# Reading side-chain swaps in a nanobody against a DUF402 protein

The target is a DUF402 domain-containing protein from Paenibacillaceae.

Target sequence: MPKYEIFKQDNWNMILADVKGTKIEVLEISSEWGEDKHVFYSRPEMMHWVHSHYKPEEFVGRDQEYEQIIENFKKI

Starting nanobody, numbered sequentially rather than by an antibody scheme: EVQLVESGGGLVKPGGSLRLSCAASGFTISDYTMAWFRQAPGKEREFVSKILEDGTTNYADSVKGRFTISRDNAKNSLYLQMNSLRAEDTAVYYCARRANVLSPDLDIWGQGTLVTVSS

Predicted complex (target, then binder):
Amino acid sequence: MPKYEIFKQDNWNMILADVKGTKIEVLEISSEWGEDKHVFYSRPEMMHWVHSHYKPEEFVGRDQEYEQIIENFKKI
Amino acid sequence: EVQLVESGGGLVKPGGSLRLSCAASGFTISDYTMAWFRQAPGKEREFVSKILEDGTTNYADSVKGRFTISRDNAKNSLYLQMNSLRAEDTAVYYCARRANVLSPDLDIWGQGTLVTVSS
Repeated sequence: MPKYEIFKQDNWNMILADVKGTKIEVLEISSEWGEDKHVFYSRPEMMHWVHSHYKPEEFVGRDQEYEQIIENFKKI
Repeated sequence: EVQLVESGGGLVKPGGSLRLSCAASGFTISDYTMAWFRQAPGKEREFVSKILEDGTTNYADSVKGRFTISRDNAKNSLYLQMNSLRAEDTAVYYCARRANVLSPDLDIWGQGTLVTVSS
């Protein structure tokens, strides 16, 4: 089980993170697209990707979900 | 203005090869996870192959070793090389761009190109 659940929409669509020293692995799970694994070697590197990957315009009407995702990434 | 246009579908005999193309406009394909999906008559759309931003590729088990996904960043195009084609590969093939894992309704899809594998 990864150390962090960033956001869980349901059992088939969620974002997980696992921190192993300076290495951060982010796993995006999608029912239709499968799993995507993203690897980072620092928190600034990860946060740069987070802000470019999760865009606020893709969460119109879902601002609380967007903010939760961003805040949860910051906590790891 | 974001568009995906597939081409290269057609009729091919079992054991044959076909190369599908997907021309992308309105965005840079190397910034997104791109994929091929297919839908056979009477079946749900199924994943075929994807290529991530960093170039990592994945394939459905049913096509591993026979299909190869690639992209040409200079032409902003995605490709699927299909070898050793079988009757069960008959489907409409779709090019797709991933929005994010939590916003599947924002994924972008092409109109599809028909591949028929028949004697």

Every structure and binding outcome here is a computed prediction, with no laboratory measurement behind it.

## Y32H

What happens when histidine replaces the binder's Y32, in CDR1?

Result: The swap is computed to be neutral, so the starting nanobody remains the parent sequence. Y32 only grazes target K55, and histidine finds no lasting partner, which suggests there is little to lose here at this stage.

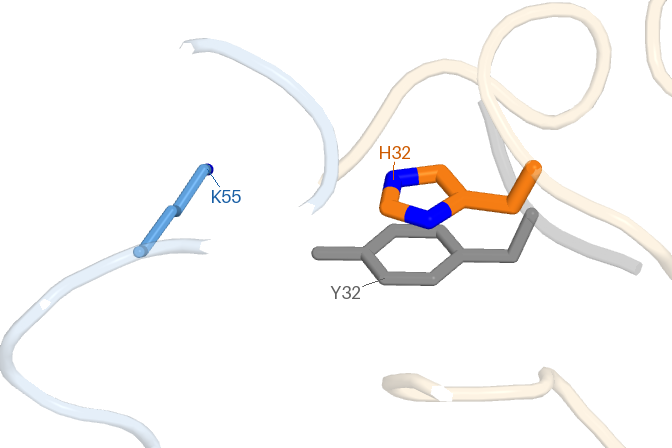
Y32H beside target K55, with the old side chain gray, the new one orange and target residues blue. Dashes in these pictures mark polar contacts in a single prediction; some don't hold up in repeat predictions, and the text doesn't count them.

## A96D

How does aspartate fare in place of the binder's A96, at the start of CDR3?

Result: It is computed to be unfavorable, and alanine stays. A96 rests against target W33, whereas the variant cannot be placed reliably on the target. A likely reason is the cost of stripping water from a carboxylate to fit it against a largely nonpolar ring.

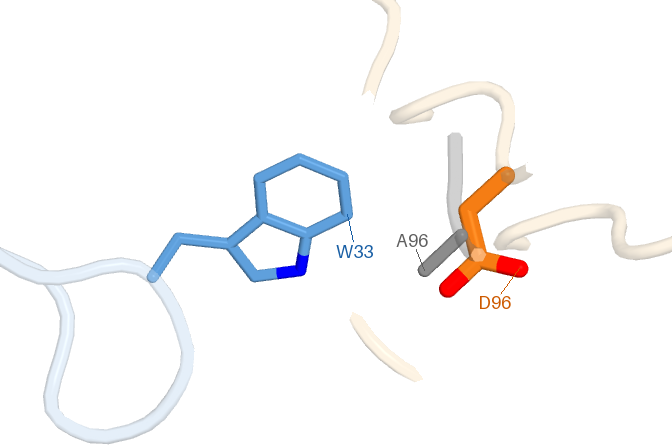
A96D with target W33.

## A99S

Does adding a hydroxyl to the binder's A99, in CDR3, matter?

Result: The effect is computed to be negligible, and the parent sequence stands. Alanine brushes target E58, while serine brushes target H53 as well. The hydroxyl could form a hydrogen bond, but finds no steady one across the interface.

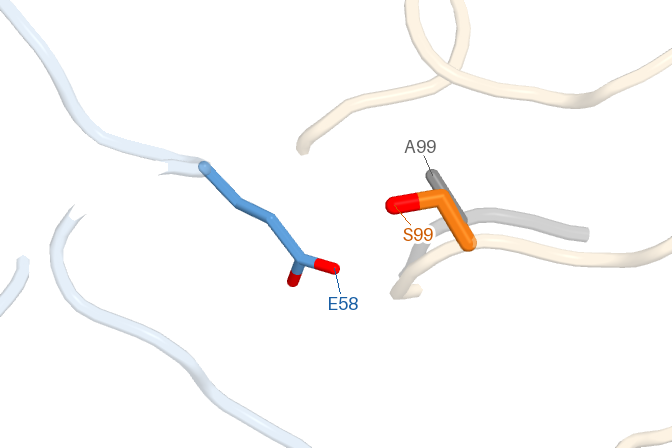
A99S near target E58.

## Y32F

What follows if the binder's Y32 loses its hydroxyl and becomes phenylalanine?

Result: This variant is computed to be on a par with the parent sequence, which keeps tyrosine. The faint contact with target K55 fades, as it does with histidine. The hydroxyl appears to contribute little in this background.

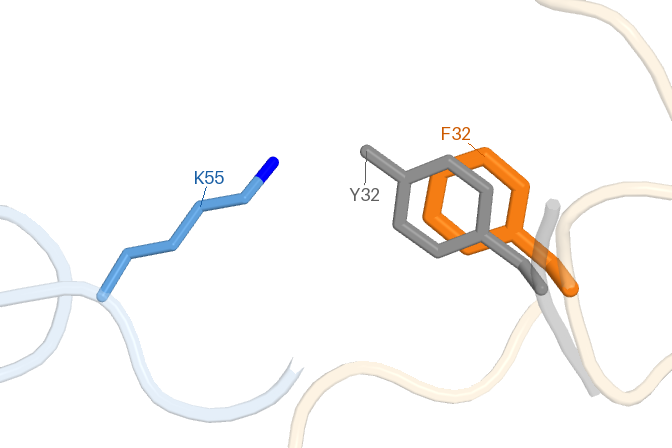
Y32F beside target K55.

## S103H

What does histidine do in place of the binder's S103, in CDR3?

Result: The swap is computed to be favorable and enters the parent sequence. Serine hydrogen-bonds to target R62 and the backbone of target E58. Histidine instead lies against target R62 and E65 and hydrogen-bonds to E65.

Its ring reaches farther and offers both a packing surface and polar nitrogens. That seems to outweigh the losses nearby, where binder N100 leaves target Y54 and the backbone of binder L102 gives up its hydrogen bond to target R62.

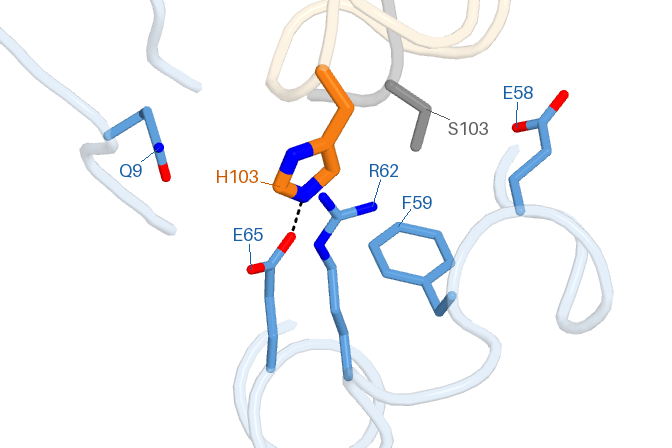
S103H among target Q9, E58, F59, R62 and E65.

## A35Y

How does the design respond when the binder's A35, in CDR1, grows into tyrosine?

Result: The larger residue is computed to be unfavorable and is dropped. Alanine's methyl group sits against target W33, and with tyrosine no dependable binding arrangement emerges. Aromatic rings can stack well, but this one probably occupies space that the tryptophan needs.

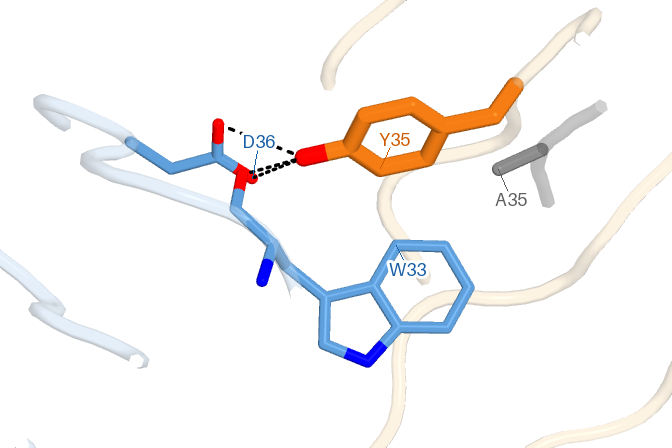
A35Y with target W33 and D36.

## L102M

What if methionine replaces the binder's L102, in the middle of CDR3?

Result: Methionine is computed to be favorable, and the parent sequence now carries L102M and S103H. Leucine contacts target strand residues F7, M14 and I15; methionine contacts M14, I15 and E28. Its unbranched, flexible chain may follow this surface more closely.

The benefit could also be indirect. Binder R98 gains a salt bridge to target E28, and binder D31 and E53 meet target K55 and H53, respectively. Meanwhile, binder Y32 leaves target K55, and binder V101 leaves target I15 and E28.

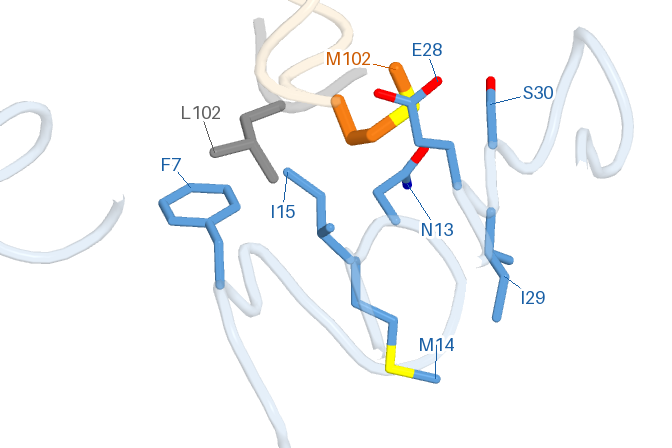
L102M with target residues including F7, M14, I15 and E28.

## A35W

How does tryptophan fare at the binder's A35?

Result: It is computed to be strongly unfavorable, so alanine remains. Where the methyl group fits against target W33, the new indole leaves the complex without a reliable arrangement. Tyrosine and tryptophan together suggest a tight size limit.

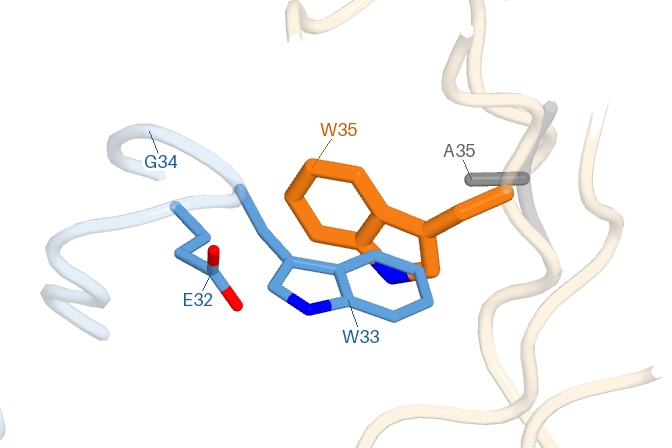
A35W, overlaid on the parent sequence's pose, with target E32, W33 and G34.

## M102F

What comes of changing the binder's M102 to phenylalanine?

Result: The variant is computed to be markedly unfavorable, and methionine is retained. Phenylalanine still touches target M14 and I15, but trades E28 for F7. Binder V101 loses target F7, and binder H103 loses target Q9 while gaining a hydrogen bond to target E65.

Leucine, methionine and phenylalanine are all hydrophobic, so shape probably separates them. A rigid ring may force the neighboring loop residues to shift.

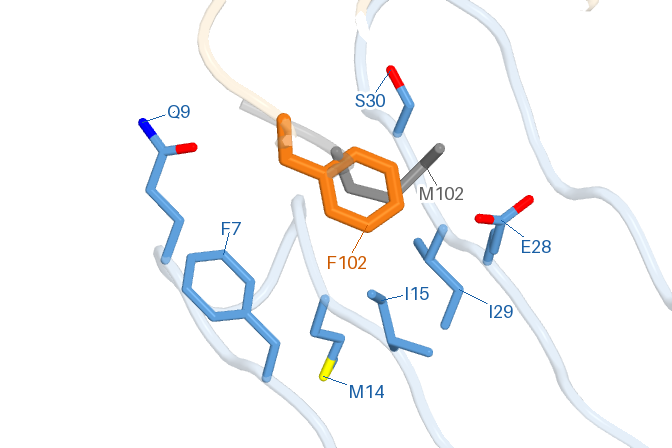
M102F with target residues including F7, Q9, M14, I15 and E28.

## R97K

Does it matter whether the binder's position 97, in CDR3, carries arginine or lysine?

Result: Lysine is computed to be favorable and joins L102M and S103H in the parent sequence. Arginine hardly reaches target W33, whereas lysine forms a salt bridge with target E58. The charge is unchanged, so the benefit plausibly comes from where the slimmer side chain places it.

Binder A99 also settles against target E58, and binder Y32 against target K55, while binder D31 exchanges packing against K55 for a backbone hydrogen bond. Binder E53 and N100 lose contacts with target H53.

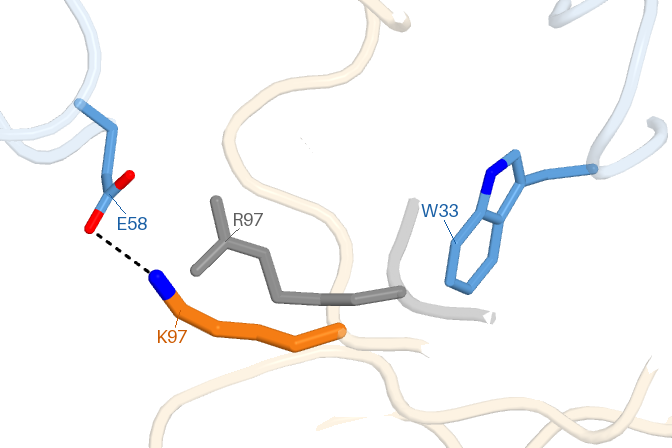
R97K with target W33 and E58.

## Y32R

What happens when the binder's Y32 becomes a positively charged arginine?

Result: This swap is computed to be highly unfavorable and is set aside. In the current parent sequence, tyrosine lies against target K55 and E58 and hydrogen-bonds to E58. Arginine forms a salt bridge with E58 and a hydrogen bond to the backbone of target H53.

Despite some gains elsewhere, binder K97 and R98 lose their salt bridges to target E58 and E28, so arginine may be competing with K97. The neutral swaps at this position belong to an earlier background, in which tyrosine is scarcely engaged.

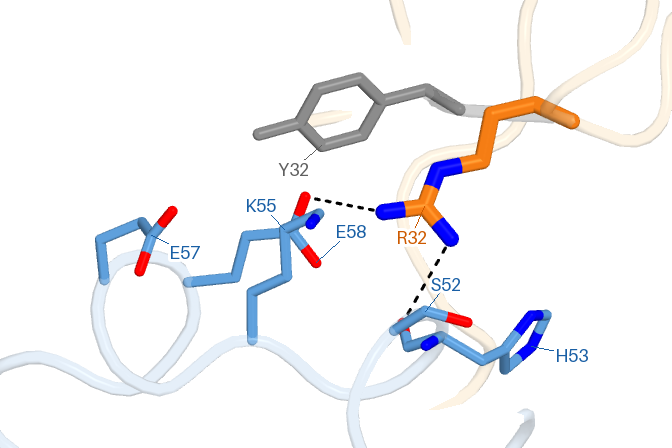
Y32R among target S52, H53, K55, E57 and E58.

## D107V

How does valine fare in place of the binder's D107, late in CDR3?

Result: Valine is computed to be strongly unfavorable, and aspartate stays. D107 sits near the like charge of target E32, but also touches and hydrogen-bonds to target W33. The variant has no convincing docked position. Valine's side chain cannot accept a hydrogen bond, which probably costs more than removing the repulsion saves.

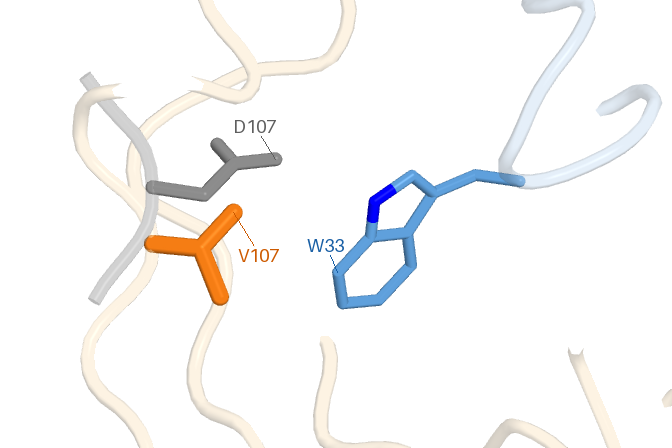
D107V beside target W33.

## V101D

What does aspartate do at the binder's V101, in CDR3?

Result: The change is computed to be very unfavorable and is not kept. Valine nestles against target strand residues I15, E28 and S30. Aspartate instead contacts target F59 and forms a salt bridge with target R62, close to the negative charge of target E65. The new ion pair apparently cannot repay the lost strand packing and the added repulsion.

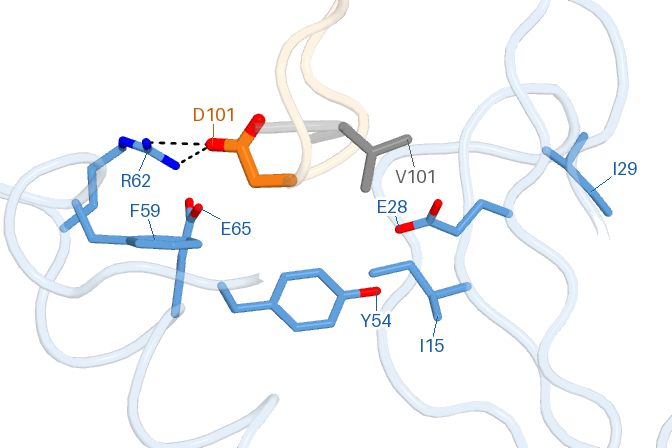
V101D with target residues including I15, E28, F59, R62 and E65.

## H103S

With M102 and K97 in place, what if the binder's H103 returns to serine?

Result: Reverting is computed to be unfavorable, so histidine remains. H103 rests on target F59 and R62 and hydrogen-bonds to R62 and E65. Serine bonds to target R62 and the E58 backbone, but lacks that packing and the link to E65. Binder N100 gains contacts while binder D31 and Y32 lose some. Histidine's reach appears useful in both backgrounds.

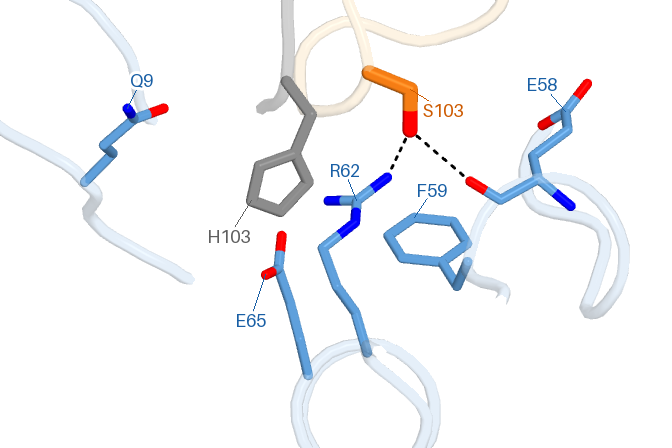
H103S among target Q9, E58, F59, R62 and E65.

## N100S

What is the effect of shortening the binder's N100, in CDR3, to serine?

Result: Serine is computed to be unfavorable, and the parent sequence is unchanged. Asparagine hydrogen-bonds to the backbone of target E58 and leans on target F59. Serine touches target Y54 and hydrogen-bonds to target E58 and the K55 backbone.

Locally that looks attractive, but binder Y32 and A99 lose contacts with target E58, and binder V101 loses target I15. The new bonds may come at the expense of the loop's overall fit.

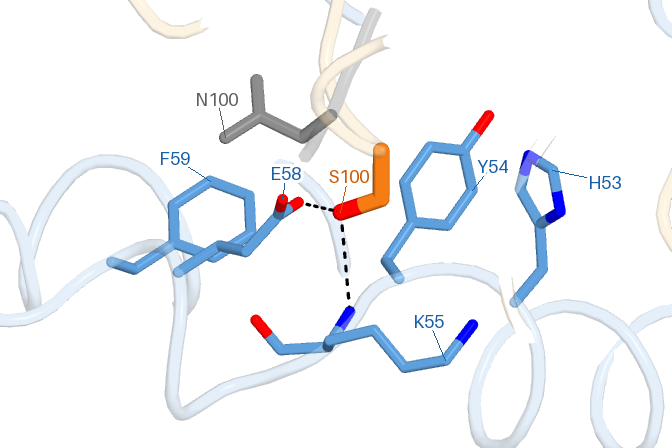
N100S among target H53, Y54, K55, E58 and F59.

## E53S

What follows when serine replaces the binder's E53, in CDR2?

Result: The variant is computed to be strongly unfavorable and is discarded. Glutamate hydrogen-bonds to target H53, while serine, presumably too short, makes no stable contact. Binder D31, R98 and A99 also lose interactions with target K55, E28 and E58, respectively, so E53 may help seat the other loops.

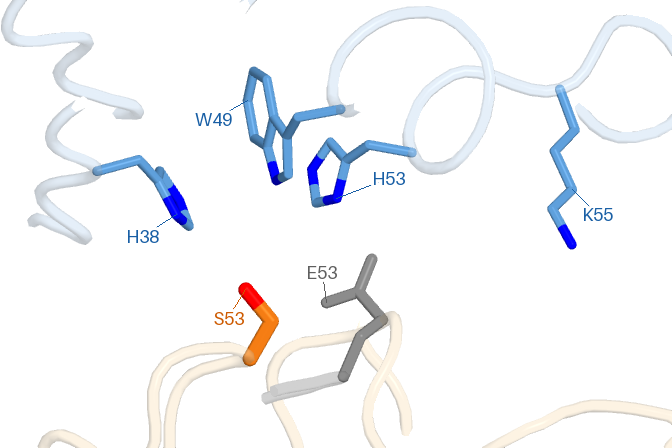
E53S with target H38, W49, H53 and K55.

## T33K

How does lysine fare at the binder's T33, in CDR1?

Result: It is computed to be sharply unfavorable, leaving threonine in place. Threonine sits against target W33, whereas lysine forms salt bridges with target E28 and D36. Binder R98 loses its bridges to those same residues. Lysine thus seems to displace an existing partner while giving up the tryptophan contact.

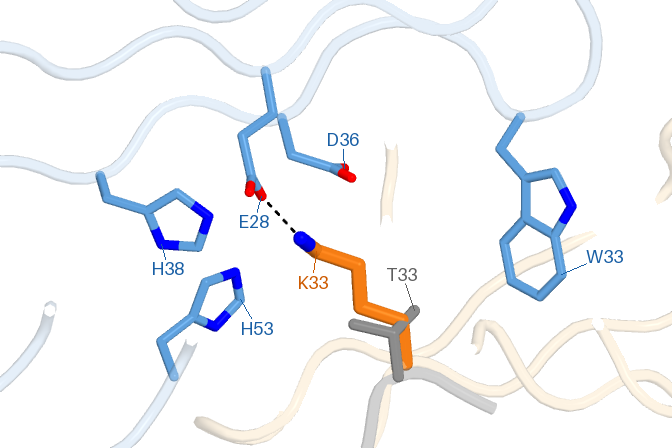
T33K among target E28, W33, D36, H38 and H53.

## L106V

Does trimming the binder's L106, in CDR3, to valine make a difference?

Result: The swap is computed to be very unfavorable, and leucine stays. Leucine only skims target E58 and R62, and valine has no persistent contact. Binder R98 loses its salt bridge to target E28, and binder M102 loses target Q9. The direct contacts do not explain so large an effect, though a change in loop shape might.

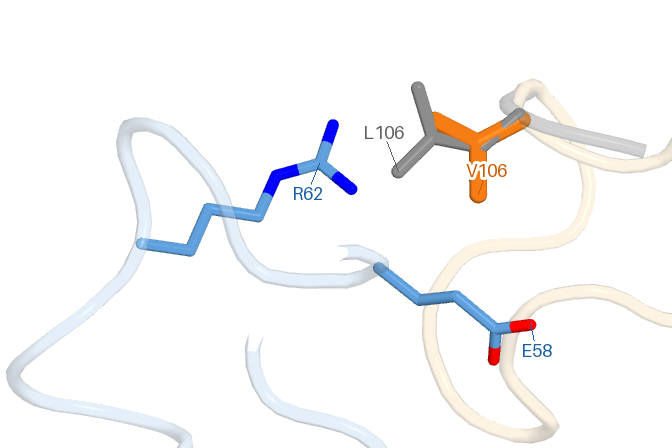
L106V near target E58 and R62.

## R98W

What if tryptophan takes the place of the binder's R98, in CDR3?

Result: Tryptophan is computed to be highly unfavorable and is not carried forward. Arginine lies against target W33 and forms salt bridges with target E28 and D36. Tryptophan keeps the W33 contact and adds target H53 and Y54, but has no charge to offer the acids. The extra packing appears to be a poor substitute.

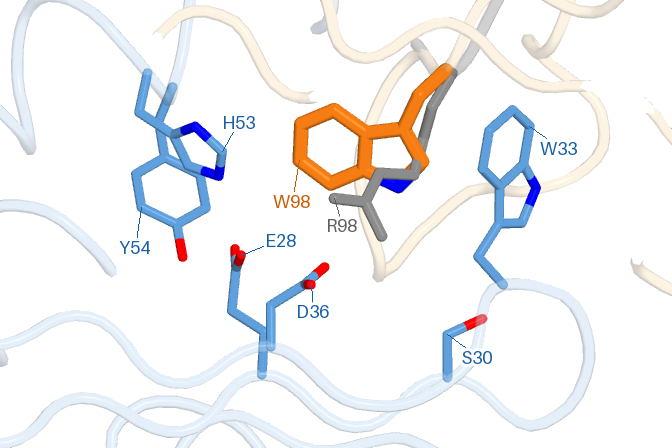
R98W among target E28, S30, W33, D36, H53 and Y54.

## The final design

The best design overall carries R97K, L102M and S103H. It is computed to be far more favorable than the starting nanobody, with moderate confidence in its modelled interface.

Final sequence: EVQLVESGGGLVKPGGSLRLSCAASGFTISDYTMAWFRQAPGKEREFVSKILEDGTTNYADSVKGRFTISRDNAKNSLYLQMNSLRAEDTAVYYCAKRANVMHPDLDIWGQGTLVTVSS

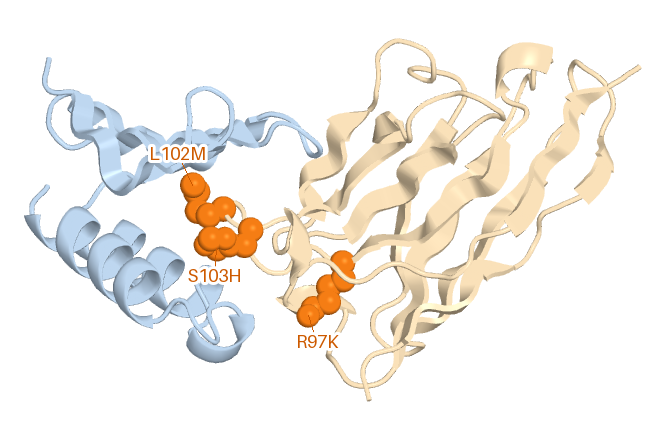
The whole final complex, with the target pale blue, the binder pale orange and the side chains changed by R97K, L102M and S103H as orange spheres.

## What this target wants from a binder

The predictions favor a close fit around target W33, supplied by binder T33, A35, F37, A96, R98 and D107. Position 35 prefers a small side chain, 96 a small uncharged one, and 107 apparently a hydrogen-bond acceptor. Along the target's strands, the preference is for nonpolar residues: compact valine at binder position 101, and flexible methionine at 102 against target M14 and I15.

The models also favor precisely placed positive charges. Binder R98 pairs with target E28 and D36, and binder K97 with target E58. Binder R45 and K50 pair with target E32 and D36, though no swap tests them. Polar side chains seem to need reach, as with binder H103 to target R62 and E65, binder E53 to target H53, and binder N100 to target E58 and F59.

The predictions argue against bulk at binder position 35, acids at 96 or 101, and aromatic rings at 98 or 102. They also favor keeping leucine at 106, despite its slight contact, and avoiding extra positive charges at 32 or 33, where they appear to compete for target acids that already have partners.